A minibinder for a MarR family regulator from Sebaldella termitidis

The binder covered a mostly helical surface of its target, a MarR family transcriptional regulator from Sebaldella termitidis. Leucines, isoleucines and aromatic rings lay there among small glycines and alanines, with polar and charged side chains nearby.

The target sequence was: MLFINRNRYVMFAIKSLTLQLKRLLDESAANIEKDMTGIQAGIIAYINISSETGEVFQKDIEEEFNIRRSTATGILNSLEKNDMLKRESVSYDKRLKKLVLTEKSNLFCKKIRETLIADEKKLTENLTAEEIEFFLKIIAKMMKNIMY

The starting minibinder, 67 residues long, was: MSVEKFEAIAKKKGGLSKDDKLLILYLFLQKALNMASSSSSSSSSSSKEMEEMMKIVEELQKEIAEQ

This is the structural model for those sequences.
Amino acid sequence: MLFINRNRYVMFAIKSLTLQLKRLLDESAANIEKDMTGIQAGIIAYINISSETGEVFQKDIEEEFNIRRSTATGILNSLEKNDMLKRESVSYDKRLKKLVLTEKSNLFCKKIRETLIADEKKLTENLTAEEIEFFLKIIAKMMKNIMY
Amino acid sequence: MSVEKFEAIAKKKGGLSKDDKLLILYLFLQKALNMASSSSSSSSSSSKEMEEMMKIVEELQKEIAEQ
């Protein structure tokens, strides 16, 4: 009875559920790799995906996650300290360092895929298919009300 | 930007695998949850991103149901 009965405004209920979803995903990441935060896990996922089509640099992280350089530096330093990524020189400019995931990070990404399925099941447990469909209808209506 | 990367990866690989789709969805969720209220910088591309995410989720649901 924590949130819904006290939060008569839909906006507060939505914010409360969003915060709990964030905690769920963060806990799942931390269970796989100690002290892993959600933004760190997202950055690792981004590098894994983006490395398929090119080299990834710190600037790409700043832009994709809309974070300041100092914040990105701290996050990347922590990930490197924990052996999740390495910085490697590129041949065409020795001042540039690309971000390269370690095997530990590739294993992390494999496990994250599995936990995403489990987390969705946990979020929707005790809900019927009808309840889920109705909830999604309500969400779509509210989105339409506040989108142009 | 993420949509362009999905398309580039799909073109290079001849389609997105189930594993690719799961990690892309995870990235989208983590970005949304950590960039919460203040980050509207991707708003001009967000409807295209949402459309592509809906396609990815539909494909995942079908593939998971086949397990």

Of the binder's three helices, the second made most of the contacts. All structures and outcomes here are computed predictions, plausible but untested by experiment. Each variant was built on the best design so far, called the reference, and compared with it. Substitutions were carried forward only when a variant became the reference.

The first variant, M35A, shortened a methionine on the binder's second helix that rested against target Phe65. It was expected to make no real difference. The alanine kept no lasting contact, which suggested that the methionine had contributed little.

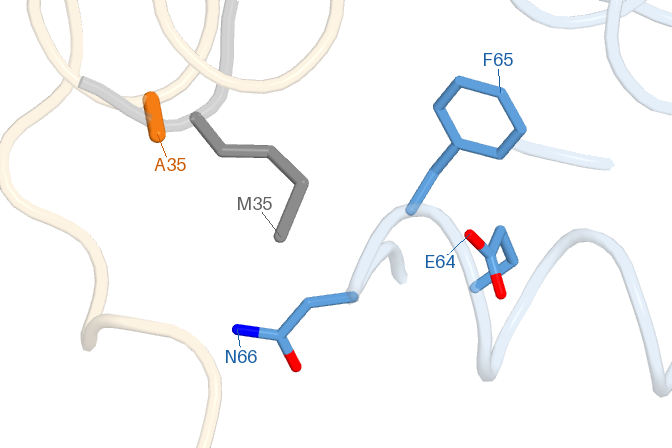
M35A is shown near target Glu64, Phe65 and Asn66, with the old side chain gray, the new one orange and target residues blue. These views use one predicted model apiece and draw its polar contacts as dashes; the discussion ignores those that don't recur across predictions.

D19E/L23Y changed two positions on the same helix. Binder Asp19 lay against target Arg113 and hydrogen-bonded to it through its backbone, while binder Leu23 sat among target Ala45, Asn48, Ile49, Cys109 and Arg113. The pair was expected to hurt. The glutamate touched target Ile117 instead, and the tyrosine kept the leucine's neighbors and added target Ile112. Binder Asp20 gained a salt bridge to target Arg113, but binder Leu22, Ile24 and Leu25 lost contacts. The bulky ring may have shifted the helix, although neither substitution was tested alone.

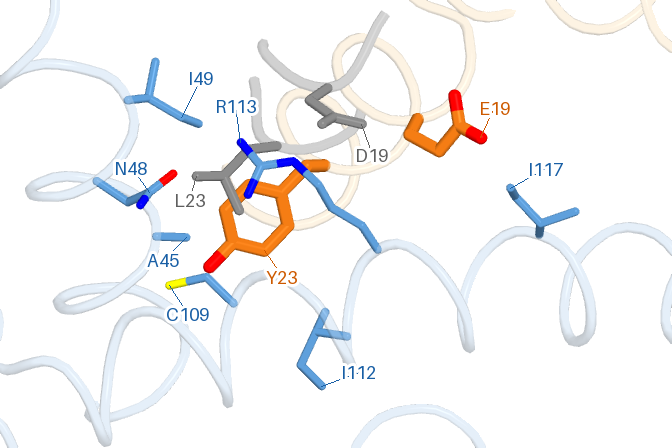
D19E/L23Y is shown with target residues including Ala45, Ile49, Ile112, Arg113 and Ile117.

L23N/L25R replaced that same leucine along with binder Leu25, which touched target Leu116. This was expected to hurt badly. The binder could no longer be placed reliably on the target, leaving no new contacts to interpret. Putting an amide and a charge against largely nonpolar surface probably carried a cost, but their shares could not be separated.

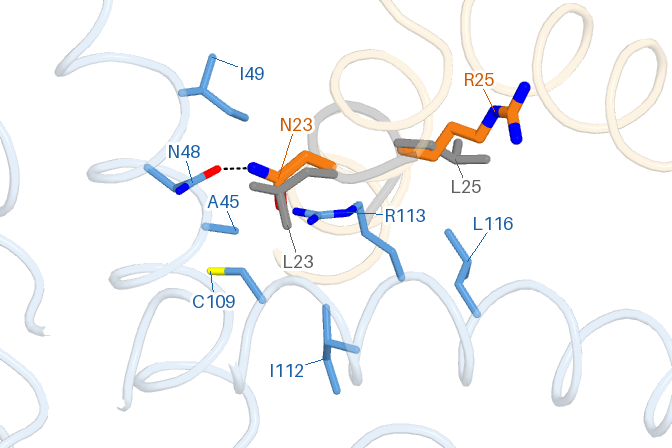
L23N/L25R is shown with target residues including Ala45, Ile49, Cys109, Arg113 and Leu116.

In L23I/N34A, the binder's Leu23 became its isomer, and its Asn34, which touched target Ile39, became alanine. The expected effect was neutral. The isoleucine kept the leucine's partners except target Asn48, while the alanine lost touch with the target. The pocket seemed to accept another aliphatic side chain of the same size.

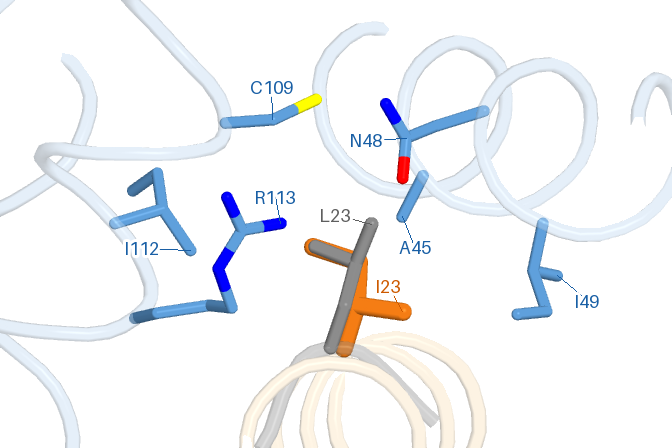
L23I is shown among target Ala45, Asn48, Ile49, Cys109, Ile112 and Arg113.

On the binder's first helix, I9L altered a residue lying against target Ile49 and Thr53. It was expected neither to help nor to hurt. The leucine stayed on target Thr53 and exchanged Ile49 for Glu52, apparently an even trade.

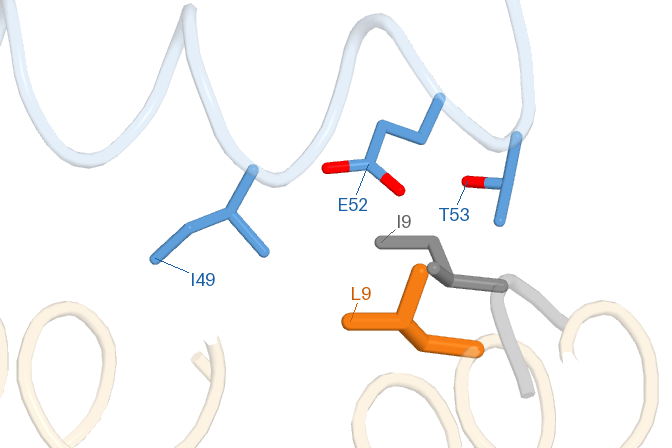
I9L is shown beside target Ile49, Glu52 and Thr53.

Y26L removed a ring from the binder's second helix, where it had met target Ala41, Ile112 and Leu116. The substitution was expected to hurt severely, and no dependable arrangement of the complex emerged. Since leucine is hydrophobic too, the site probably needed something more from tyrosine, such as its reach or its broad, flat face.

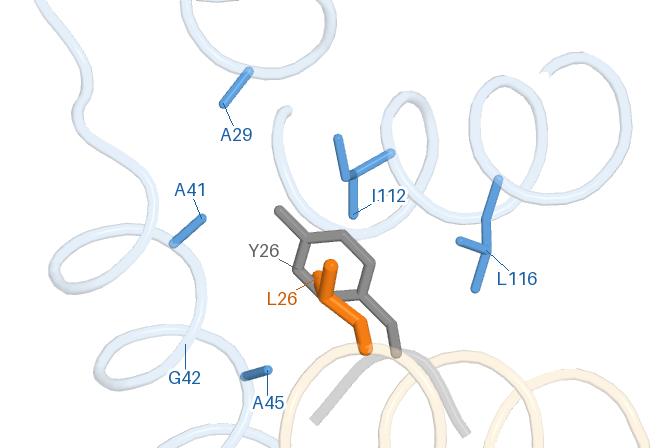
Y26L is shown with target residues including Ala41, Gly42, Ile112 and Leu116.

K12A trimmed a lysine on the binder's first helix that hydrogen-bonded to the backbone of target Glu52. It was expected to help, and this variant became the reference. The alanine only grazed target Glu52 and Thr53. Elsewhere, binder Lys31 gained a hydrogen bond to the backbone of target Glu64, binder Glu49 came near that same negative residue, and binder Leu25 and Leu33 lost some contact. These mixed changes did not clearly explain the gain. Alanine's strong preference for helices may have contributed.

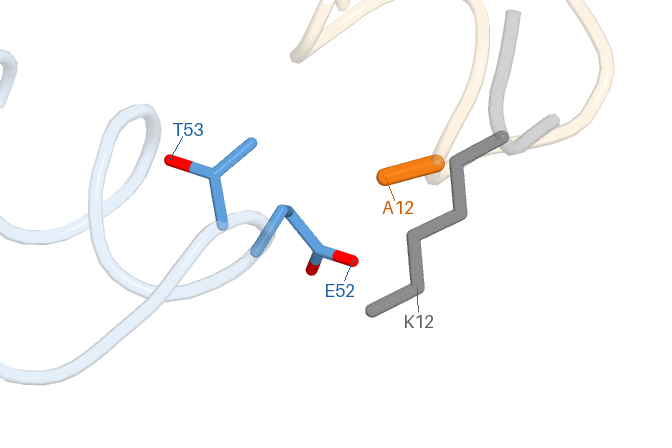
K12A is shown next to target Glu52 and Thr53.

L27F enlarged a residue in the middle of the binder's second helix, where leucine touched target Gly42, Tyr46, Ile49 and Phe65. This too was expected to help, and it joined K12A in the reference. The phenylalanine kept target Tyr46, Ile49 and Phe65, and reached Glu64 in place of Gly42. Binder Met54 also met target Met147, though some contacts elsewhere were lost. A ring plausibly fitted this aromatic patch more fully than leucine had.

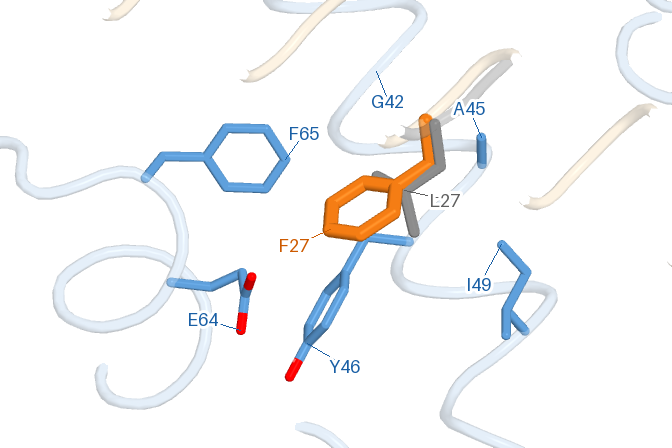
L27F is shown with target Gly42, Ala45, Tyr46, Ile49, Glu64 and Phe65.

Q30W/E49A changed binder Gln30, which lay over target Gly38 and Gly42, and binder Glu49, on the third helix near the like charge of target Glu64. Together they were expected to hurt a great deal. The tryptophan hydrogen-bonded to the backbone of target Gly38 and added contacts with target Ile39 and Phe65. However, binder Tyr26 left target Leu116, and binder Lys31 no longer rested against target Glu64. Glycines let a helix approach closely, so the large indole may have disturbed the surrounding fit, though a cost from E49A could not be excluded.

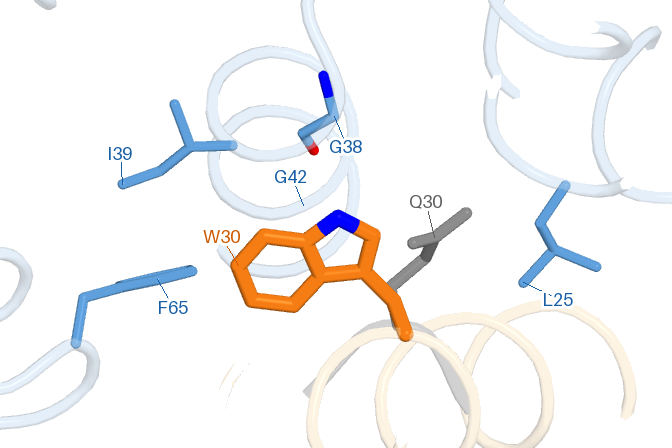
Q30W is shown with target Leu25, Gly38, Ile39, Gly42 and Phe65.

A8E put a charge on the binder's first helix, where alanine just brushed target Thr53. No appreciable change was expected from it. The glutamate settled against that threonine, and binder Lys5 moved its hydrogen bonding from target Tyr46 and Ser50 to Thr53. The gains and losses may have cancelled.

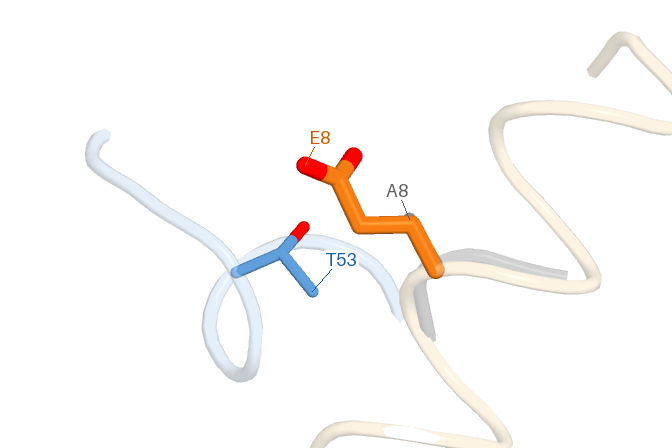
A8E is shown beside target Thr53.

S41T added a methyl group to a binder loop residue in faint contact with target Asn66. It was expected to leave things much as they were. The threonine found no regular partner, consistent with a peripheral position.

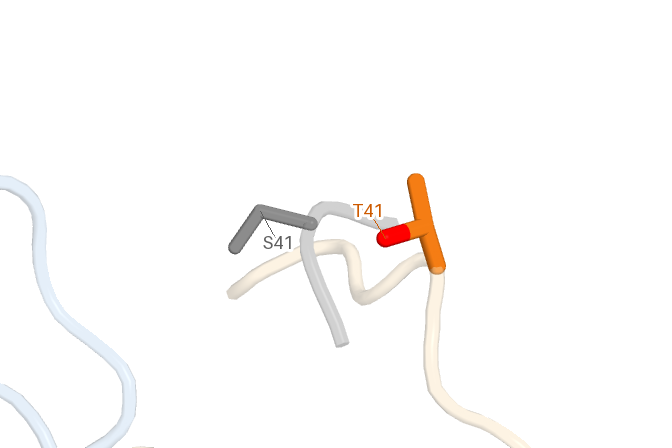
S41T is shown with the old binder laid onto the new pose and no target residue near enough to draw.

N34F/E59K changed binder Asn34, which touched target Ile39, and binder Glu59, a third-helix residue with no persistent target contact. The combination was expected to help, and both substitutions entered the reference. The phenylalanine spanned target Ile39 and Ile67, while the lysine stayed off the interface. Binder Lys31 and Leu33 regained contact with target Phe65 and Leu21, respectively. Covering the isoleucines with a ring offered a likely explanation, as alanine had brought no gain here, but the charge reversal could also have mattered.

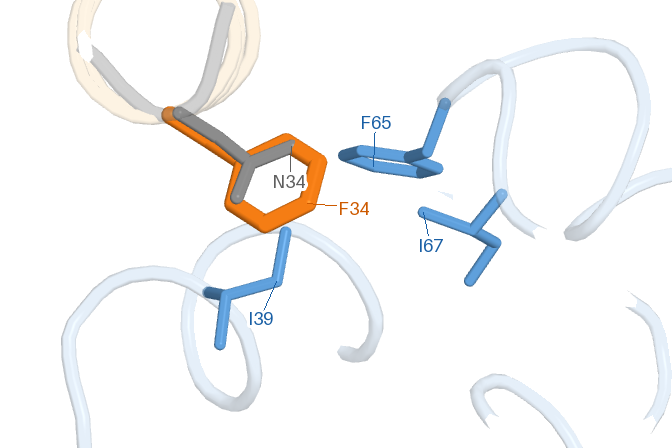
N34F is shown with target Ile39, Phe65 and Ile67.

K5F replaced a lysine on the binder's first helix that lay along target Tyr46. This substitution was expected to hurt. The phenylalanine met target Ser50 rather than the tyrosine. A flexible chain with a polar tip probably suited this hydroxyl-rich patch better than a rigid ring.

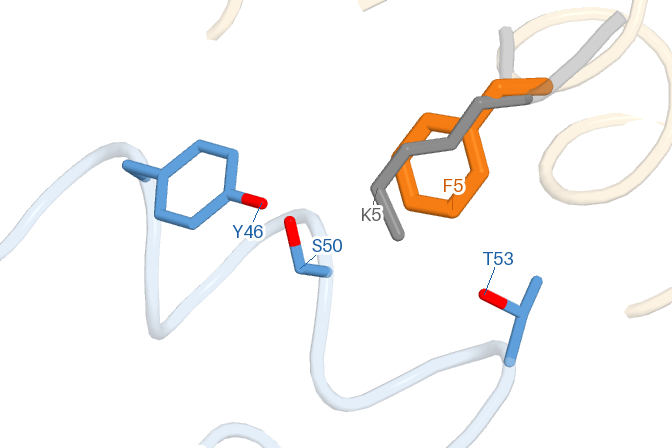
K5F is shown with target Tyr46, Ser50 and Thr53.

S47Q lengthened a serine on the binder's third helix that had no regular partner on the target. Neither help nor harm was expected. The glutamine hydrogen-bonded to the backbone of target Met147, perhaps merely replacing a bond to water.

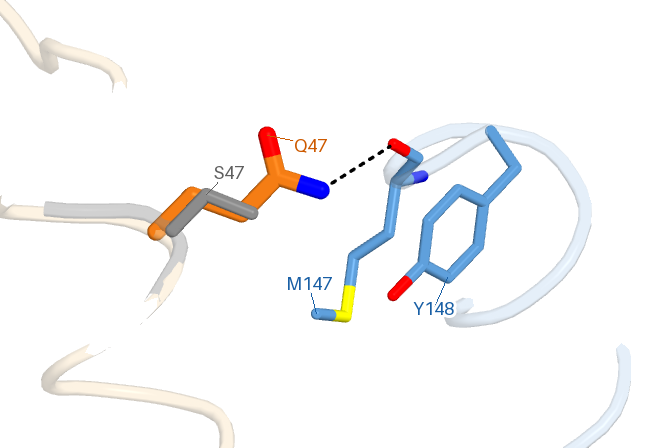
S47Q is shown near target Met147 and Tyr148.

S47Q/E51M combined that substitution with one at binder Glu51, which skimmed target Tyr148. The expected result was again about even. The glutamine made the same hydrogen bond, and the new methionine leaned on target Met147. Extra contacts so near the end of the target chain seemed to be worth little.

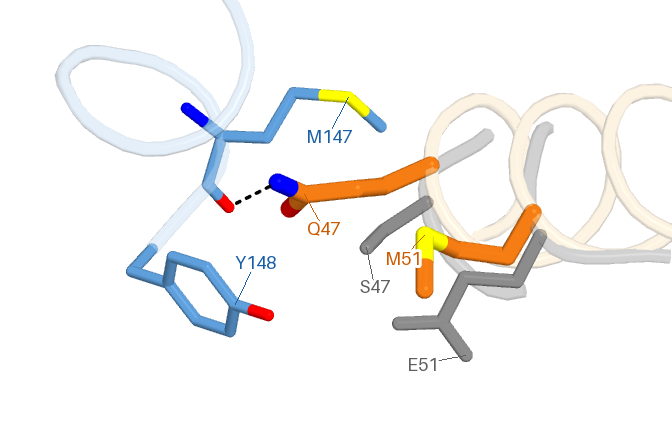
S47Q/E51M is shown near target Met147 and Tyr148.

A8E was then tried on the updated reference, where binder Ala8 still only brushed target Thr53. As before, it was expected to have little effect. This time the glutamate hardly engaged the threonine, suggesting that the position lay at the margin of the interface.

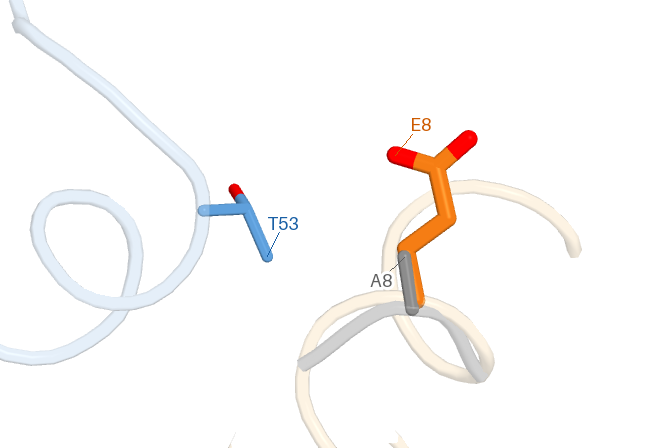
A8E is shown with target Thr53.

S41G/S47Q removed the binder's loop side chain that grazed target Asn66 and again lengthened the unengaged binder Ser47. The pair was expected neither to help nor to hurt. The glycine held no lasting contact, and the glutamine bonded once more to the backbone of target Met147. Neither position appeared to bear much load.

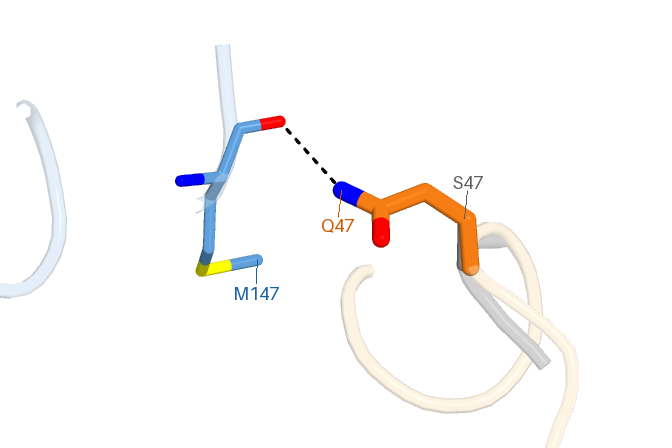
S47Q is shown beside target Met147.

K5Y/L23Y placed tyrosines at binder Lys5, which lay on target Tyr46, and binder Leu23, enclosed by target Ala45, Asn48, Ile49, Cys109, Ile112 and Arg113. This variant was expected to hurt greatly. Binder Tyr5 left target Tyr46 and hydrogen-bonded to target Ser50 and Thr53. Binder Tyr23 kept the same neighbors, but binder Asp19 and Leu22 lost their contact with target Arg113. Both positions had taken rings in earlier unfavorable variants, so two poor fits may have added up.

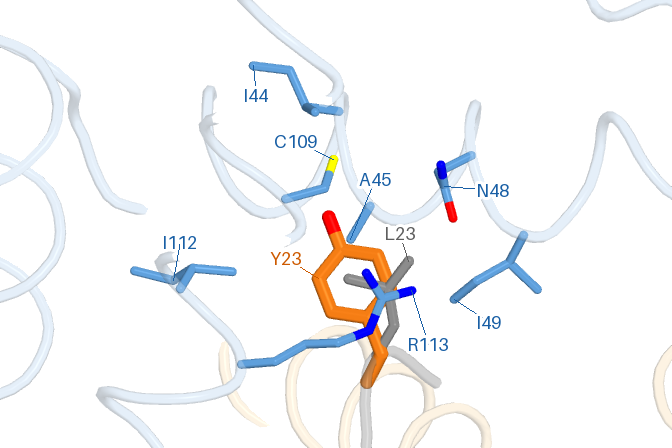
L23Y is shown among target Ile44, Ala45, Asn48, Ile49, Cys109, Ile112 and Arg113.

The best design overall carried K12A/L27F/N34F/E59K, which together were expected to help greatly compared with the start, and its interface was predicted with confidence.

Its sequence was: MSVEKFEAIAKAKGGLSKDDKLLILYFFLQKALFMASSSSSSSSSSSKEMEEMMKIVEKLQKEIAEQ

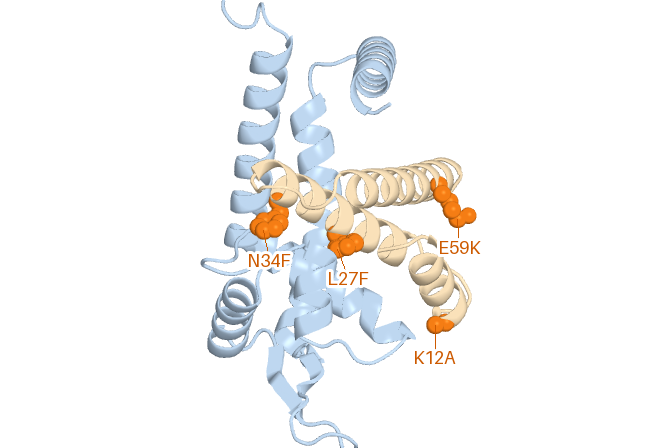
The whole final complex is shown with the target pale blue, the binder pale orange and the side chains that differ from the start as orange spheres.

For this target, the predictions favored an interface carried by a largely hydrophobic second helix. On the binder, that meant a medium aliphatic side chain, leucine or isoleucine, at position 23, and tyrosine at 26 against target Ile112 and Leu116. It also meant phenylalanine at 27 beside target Tyr46 and Phe65, and probably phenylalanine at 34 over target Ile39 and Ile67, though that one arrived together with E59K. Binder Gln30 remained over the target's glycines, and binder Lys31, never itself varied, formed a salt bridge with target Glu64. On the binder's first helix, lysine was favored at position 5 and alanine at 12.

The predictions disfavored leucine at binder position 26 and a ring at 5. On the less certain evidence of paired substitutions, they also disfavored tyrosine or asparagine at 23, arginine at 25 and tryptophan at 30. Added hydrogen bonds at the rim brought no predicted gain, and the favored designs matched the size and shape of their side chains to the nonpolar center of the site.